User: What is the target?

Expert: It is 4a-hydroxytetrahydrobiopterin dehydratase from cyanobacteria, and the binder is a nanobody.

User: Here is the target sequence: MVLANKANSSPEDIGANLTPDEIKDSLGVLTGWDLVDGHHLHKAWTFQDFSSALDWVSHAGAICEKQGHHADFKLGWGYAEAITYTHQSEGLTRADIALATELDSIEGVDMS
Here is the starting nanobody: EVQLVESGGGLVQAGGSLRLSCVASGIDFDSSGMAWYRQPPGNERDWVATIIYKKTNYADSVKGRFTVSRDNAKNTLYLQMNSLEPEDTATYYCWDVLYMIWGQGTLVTVSS

Backbone model:
């Protein structure tokens, strides 16, 4: 029986701001991402050195280009940070969740 | 249209095993992050396990006993539950991170 989860949203609805419940459920899944000021998602990663952090940011940048949605990054010796939100809505949309999900998938770099 | 359908729940004795399935339709399953949640009777829905691409994560209470996996050819998410305890009694839901939809749930009852 297929009754409890009729699709009431679709990929073309990615531009709508997320509800508080959608954010809560997404943060339950997206380990290490924080909601800041009710406005953006933030996560930090640690690495052995600057070269590893740069490599991670390069992979992350390629993901942003592929998705057409771009995070702000901070990069330093042994760390990187990502900040994502949707400028048009001044908040979070499904595009931010899609980006955070794929950034979490990056492998082959020593991360905390 | 997007839909998630859980199955495999039932009554099992403590120490036993069950495998839950969640069949997805109408989504790009290969690219999606998927999760299992559970709602014990009279309680809120709690996160259980996540699979994002190749990465899996588990709630501390189920680590070592539960295994999440996926079969992309069948658009199916699995939860293998071993060494079941009465506290695992709950309705189990699958959840899609990108589409933010829930299945209808499947009830698991673990008797002592």
């Amino acid at each position: 029986m297929v009754l409890a989860n009729k699709a009431n949203s679709s990929p073309e609805d990615i531009g709508a701001n997320l509800t508080p419940d959608e954010i809560k459920d997404s943060l339950g899944v997206l380990t290490g991402w924080d909601l800041v000021d009710g406005h953006h998602l933030h996560k930090a990663w640690t690495f052995q050195d600057f070269s590893s952090a740069l490599d991670w940011v390069s992979h992350a940048g390629a993901i942003c280009e592929k998705q057409g949605h771009h995070a702000d990054f901070k990069l330093g010796w042994g760390y990187a940070e990502a900040i994502t939100y949707t400028h048009q809505s001044e908040g979070l949309t499904r595009a931010d969740i899609a980006l955070a999900t794929e950034l979490d998938s990056i492998e082959g770099v020593d991360m905390s | 249209e997007v839909q998630l359908v859980e199955s495999g729940g039932g009554l099992v004795q403590a120490g036993g095993s069950l495998r839950l399935s969640c069949v997805a339709s109408g989504i790009d399953f290969d690219s999606s992050g998927m999760a299992w949640y559970r709602q014990p009777p009279g309680n809120e829905r709690d996160w259980v396990a996540t699979i994002i691409y190749k990465k899996t994560n588990y709630a501390d209470s189920v680590k070592g006993r539960f295994t999440v996996s996926r079969d992309n050819a069948k658009n199916t998410l699995y939860l293998q539950m071993n060494s079941l305890e009465p506290e695992d009694t709950a309705t189990y839901y699958c959840w899609d991170v990108l589409y933010m939809i829930w299945g209808q749930g499947t009830l698991v009852t673990v008797s002592s």
Where does it sit?

Expert: Mainly on two helical stretches of the target, one carrying E22, D25 and V29, the other R94, I97, A98, T101, E102 and S105. Numbering is sequential along each chain, not by an antibody scheme. All structures and binding changes here are computed predictions, not observations.

User: For the first step, would Y53N with M100Q give me a better binder?

Expert: No, a far worse one is predicted, with no reliable pose. Binder Y53 in CDR2 lies against target E102 and S105, while M100 in CDR3 nestles among target L18, E22, R94 and I97. Polar amides probably replace that nonpolar surface poorly.

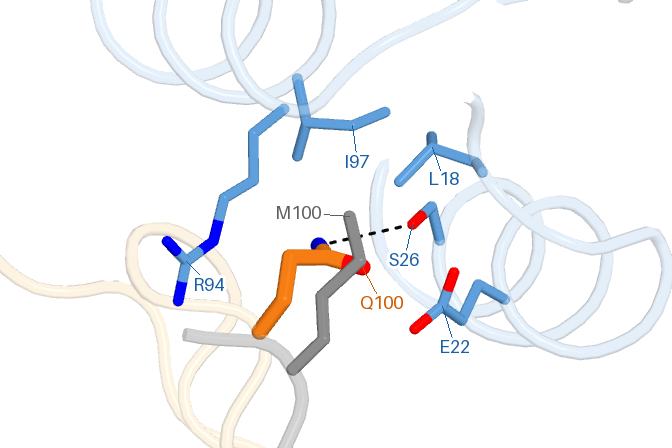
M100Q near target L18, E22, R94 and I97, with the old side chain gray, the new one orange and target residues blue. Throughout, dashed lines are the polar contacts of just the one model drawn; some don't hold up in repeat predictions, and the text doesn't count them.

User: Is A35M with I52M an improvement?

Expert: No, it is a large predicted step backward, and placement becomes uncertain. Binder A35 in CDR1 grazes target V29, and I52 rests on target T101. Longer methionines may crowd this face.

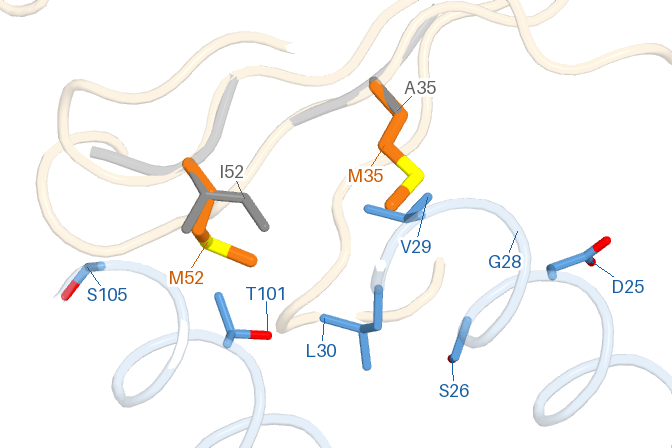
A35M and I52M, overlaid on the earlier pose, near target V29 and T101.

User: After Y53F and Y99R, is binding more or less avid?

Expert: Apparently neither; predicted binding is about unchanged, so the start remains the working design. F53 still covers target E102 and S105, suggesting the hydroxyl is dispensable. R99 loses the backbone hydrogen bond to target R94, while binder Y37 gains contact with target D25.

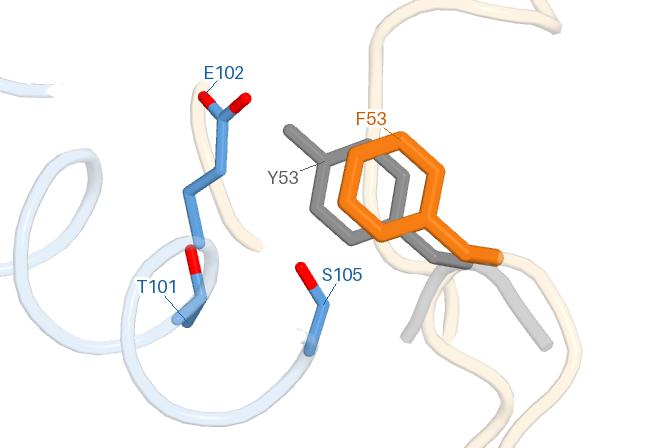
Y53F beside target T101, E102 and S105.

User: Assess whether W95L with V97T damages binding.

Expert: It does; predicted binding suffers badly, and no pose is trustworthy. Both CDR3 residues cover target V29, with W95 also reaching target D25. Shrinking one and making the other polar plausibly weakens that hydrophobic cover.

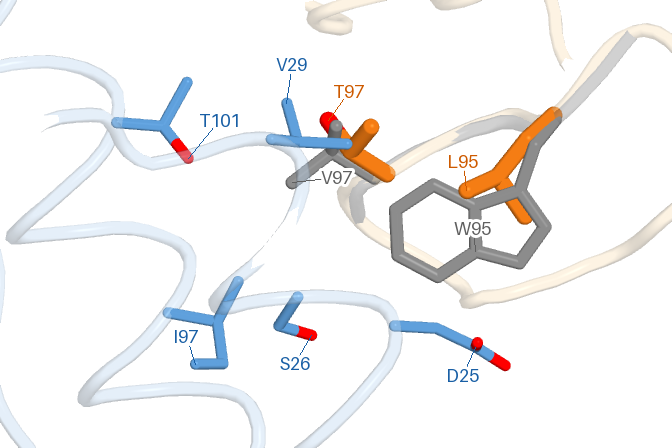
W95L and V97T, overlaid on the earlier pose, near target D25 and V29.

User: Weaker or stronger with Y53R and Y99L?

Expert: Stronger, by prediction, and this becomes the working design. R53 turns a packing contact with target E102 into a salt bridge, suiting that acidic patch. L99 keeps the backbone hydrogen bond to target R94 and touches target K6. The pose shifts too, bringing binder W47 onto target V29, so neither mutation earns sole credit.

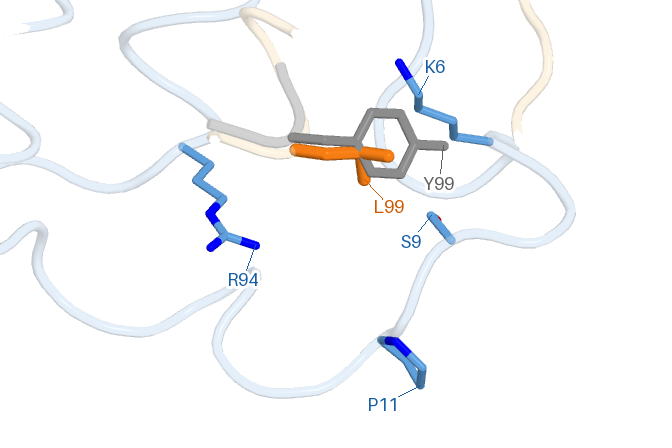
Y99L near target K6 and R94.

User: What do D28Y and W95K do to binding?

Expert: They greatly weaken it in the model, which finds no dependable pose. Binder D28 has no steady contact, whereas W95 spans target D25, S26 and V29. Losing that broad ring is the likelier cause, even with an acid nearby for lysine.

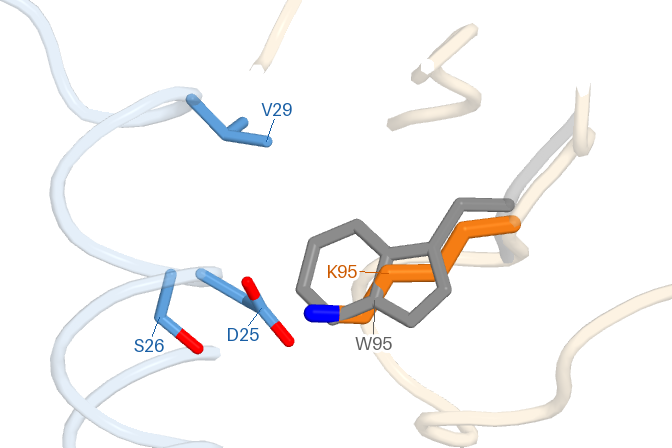
W95K beside target D25, S26 and V29.

User: Would G33V with L98Y give me a better binder?

Expert: Yes, a better one is predicted, and both are carried forward. In CDR1, G33 only brushes target M1, but V33 rests on target T101. Binder L98 touches target M1, K6 and A98; Y98 instead lies along target A98, T101 and E102, hydrogen bonding to E102. Both seem to fill out the contact with this helix. Binder I52 and R53 also gain contacts with target S105.

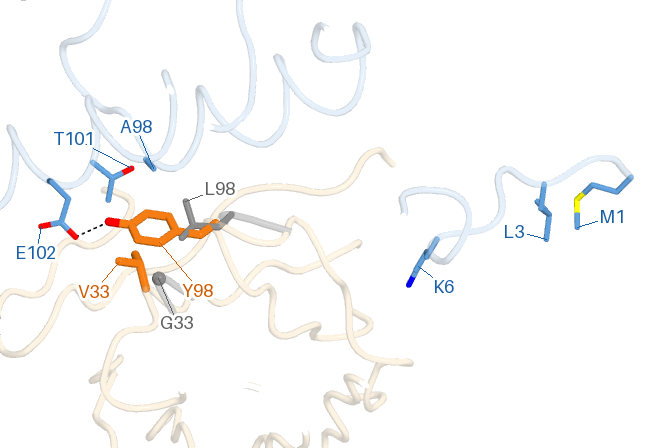
G33V and L98Y near target A98, T101 and E102.

User: Do S32N, L99Y and M100W improve on that?

Expert: No, the prediction is a step backward. N32 makes no steady contact, and W100 keeps methionine's partners. Y99 loses the backbone hydrogen bond to target R94, and binder Y98 slips off target A98 and T101. Those losses may outweigh a new backbone hydrogen bond from binder R45 to target K24.

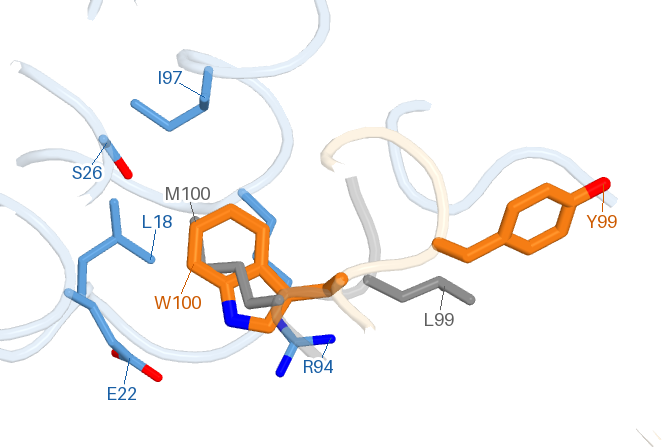
L99Y and M100W near target L18, E22, R94 and I97.

User: More or less avid after V33L and Y98D?

Expert: Far less avid, the model suggests, with no convincing pose. Aspartate removes the ring lying on target A98 and T101 and brings negative charge near target E102. Leucine may also be too large where valine meets T101.

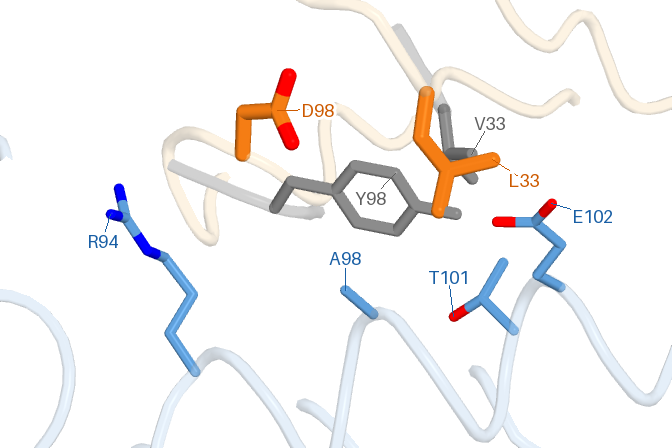
V33L and Y98D near target A98, T101 and E102.

User: Assess whether S32N, V97P and M100W damage binding.

Expert: They don't; predicted binding improves, giving a new working design. P97 keeps valine's contact with target V29 and adds target T101. N32 now reaches target S105, and W100 occupies methionine's site. As the pose shifts, binder A35 meets target V29 and Y37 hydrogen bonds to its backbone, while W47 leaves it.

S32N and M100W also appear in the losing variant with L99Y, so the difference lies in adding P97, keeping L99, or both. Proline may brace the loop in a useful shape.

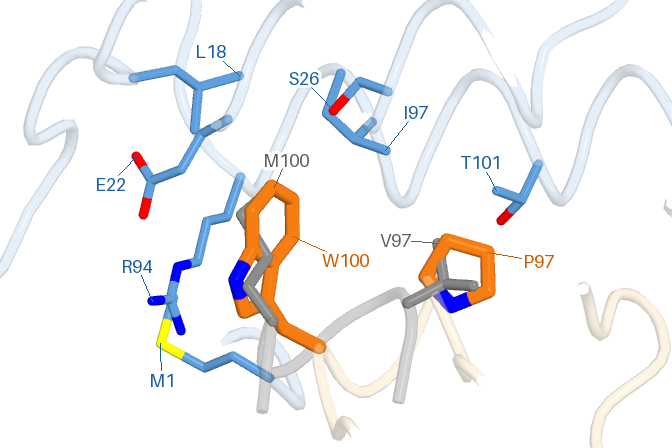
V97P and M100W near target L18, R94, I97 and T101.

User: Weaker or stronger with N57I and L99P?

Expert: Much weaker, as modelled. I57 firms up a faint contact with target T31, and position 99 has no steady partner before or after. But the pose moves: binder A35 and Y37 lose their contacts with target V29, and Y98 leaves target E102. A proline here may distort CDR3.

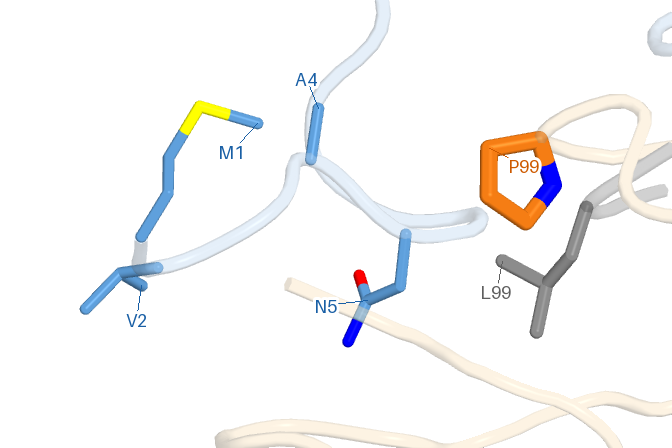
L99P near target M1, V2, A4 and N5.

User: What do T50V, I52S and W95F do?

Expert: They sharply weaken predicted binding, leaving the pose unresolved. Binder T50 touches target V29, I52 now meets target D104 and S105, and W95 covers target D25, S26 and V29. The smaller serine and phenylalanine may leave gaps, though their effects cannot be separated.

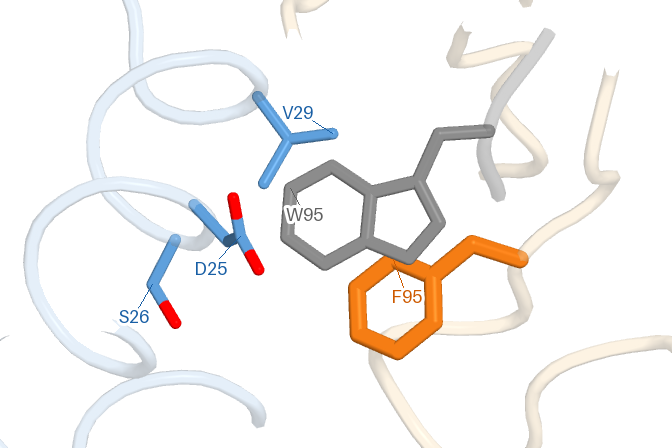
W95F beside target D25, S26 and V29.

User: Would R53Q with W100Q give me a better binder?

Expert: No, a far worse one is expected, and it cannot be placed reliably. R53 now forms a salt bridge with target E107, which neutral glutamine cannot do. Q100 gives up the large ring against target L18 and I97.

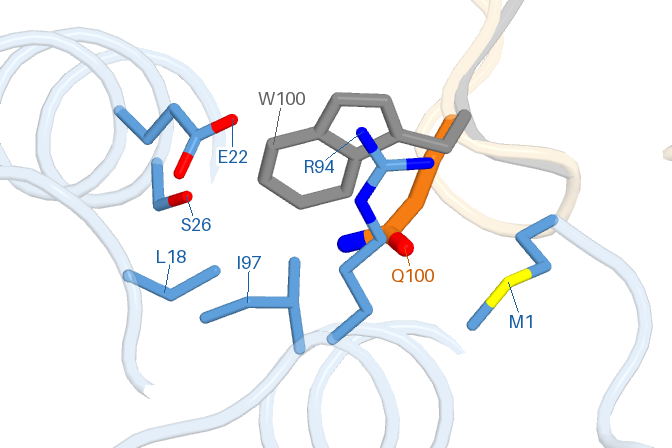
W100Q, overlaid on the earlier pose, near target L18, E22, R94 and I97.

User: Are R53N, Y98A and W100Y an improvement?

Expert: No, they are a large predicted setback. N53 hydrogen bonds to target S105 and E107 but lacks the salt bridge. A98 in the binder only skims the helix that tyrosine covers, and Y100 retains target L18 and R94 but loses E22 and I97. Each smaller side chain appears to give something up.

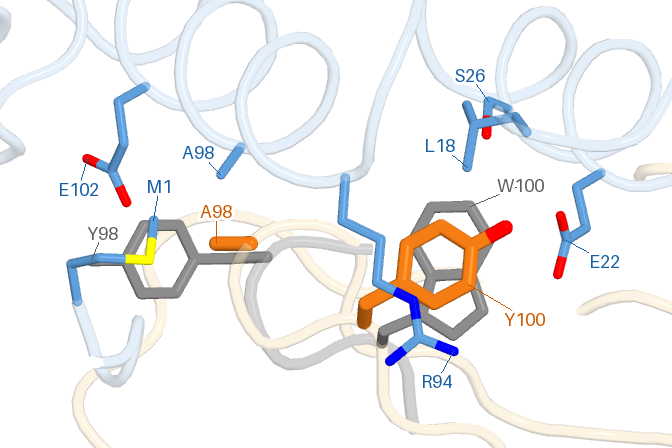
Y98A and W100Y near target L18, R94, A98 and E102.

User: More or less avid after T50G and P97M?

Expert: Much less avid, going by the prediction. M97 keeps proline's partners and adds target I97, but G50 nearly loses target V29. The pose shifts, and binder A35 and Y37 lose their V29 contacts too. A snug fit there seems to matter more than extra reach.

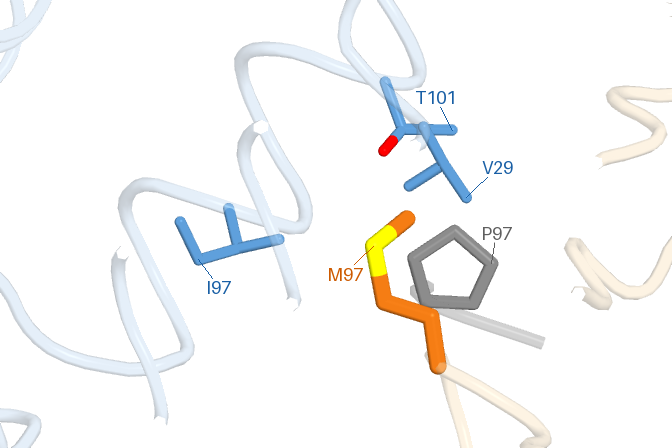
P97M near target V29, I97 and T101.

User: Assess whether R53F with L99W damages binding.

Expert: It does; modelled binding suffers greatly. F53 still touches target E107 but loses the salt bridge and the hydrogen bond to the backbone of target S105, which binder N32 also leaves. W99 finds target P11, and other contacts form near the target's N-terminus, apparently without compensating.

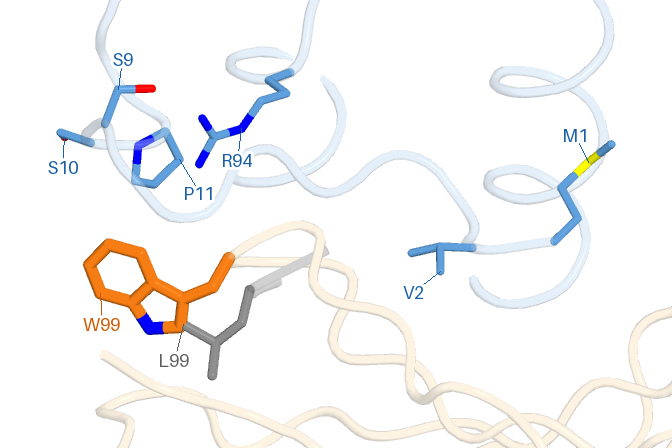
L99W near target S9, S10 and P11.

User: Weaker or stronger with P97S and Y98R?

Expert: Far weaker in the prediction, with no settled pose. Serine gives up proline's rigidity and nonpolar fit against target V29 and T101. Arginine could in principle pair with target E102, but may replace the ring on target A98 poorly.

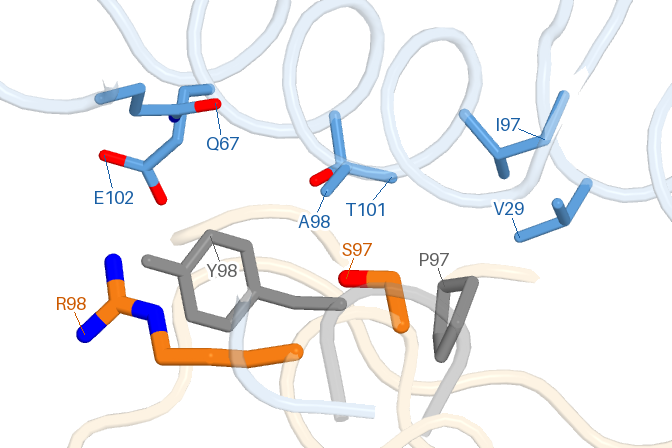
P97S and Y98R, overlaid on the earlier pose, near target V29, A98, T101 and E102.

User: What do N32I, Y98L and W100M do?

Expert: They weaken computed binding greatly. I32 moves from target S105 to E102, L98 trades target E102 for I97, and M100 loses target L18 and I97. The pose shifts, breaking hydrogen bonds from binder Y37 and R45. Leucine and methionine serve in earlier working designs, so their fit probably depends on their neighbours.

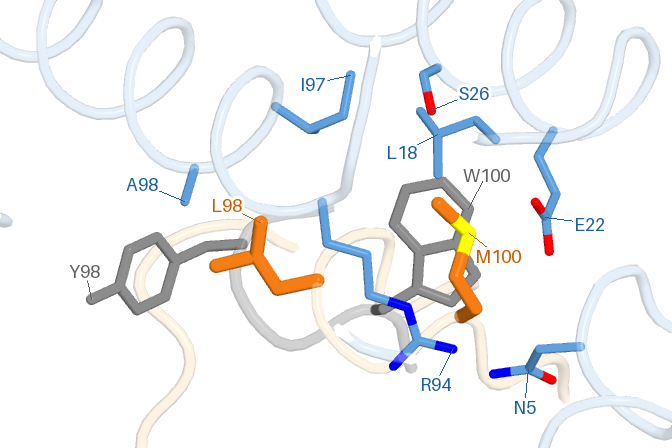
Y98L and W100M near target L18, R94, I97 and A98.

User: Would L99Y with W100M give me a better binder?

Expert: No, a far worse one is predicted. Y99 only grazes target R94, and M100 loses target I97. The binder shifts, pulling N32 off target S105 and A35 off target V29. L99 has no steady contact here, so any benefit from it may come through loop shape.

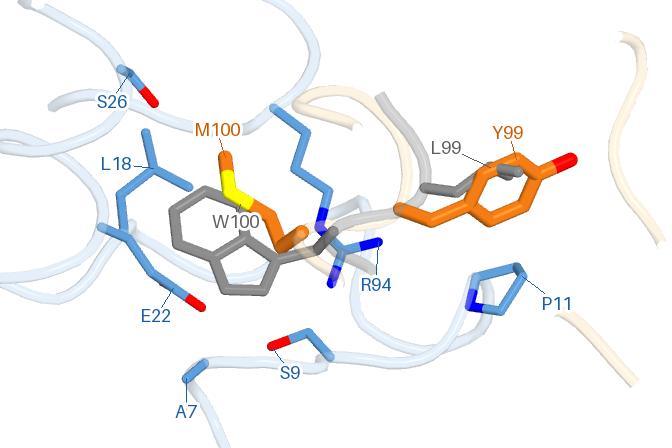
L99Y and W100M near target P11, L18, E22 and R94, with the old binder laid onto the new pose.

User: Which design is best overall?

Expert: The one carrying S32N, G33V, Y53R, V97P, L98Y, Y99L and M100W. Its predicted binding is far better than the start's, and its modelled interface is confident.

Its sequence is: EVQLVESGGGLVQAGGSLRLSCVASGIDFDSNVMAWYRQPPGNERDWVATIIRKKTNYADSVKGRFTVSRDNAKNTLYLQMNSLEPEDTATYYCWDPYLWIWGQGTLVTVSS

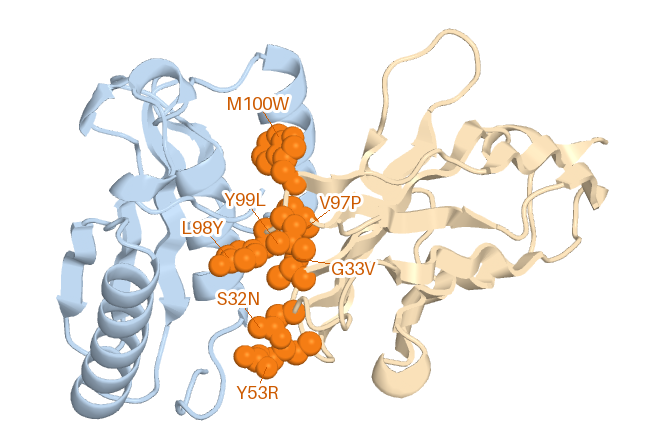
The final complex, with the target pale blue, the binder pale orange and side chains that differ from the start as orange spheres.

User: What does this target want from a binder?

Expert: The predictions favor a close fit around target V29, made by binder A35, T50, W95 and P97, with Y37 hydrogen bonding to the backbone. Beside it, framework E44 and D46 pair with target K24, and R45 with target D25.

Along the other helix, they favor compact V33 on target T101, aromatic Y98 over target A98 and E102, and N32 and I52 at target S105. Position 53 suits a positive charge near target E102 and E107. Position 100 suits a large hydrophobic side chain against target L18, E22, R94 and I97, preferably tryptophan in the final setting.

They argue against replacing W95, putting charge at binder 98 or glutamine at 100, and exchanging L99 for an aromatic or proline. Because these mutations all come in combinations, the preferences are inferences rather than isolated effects.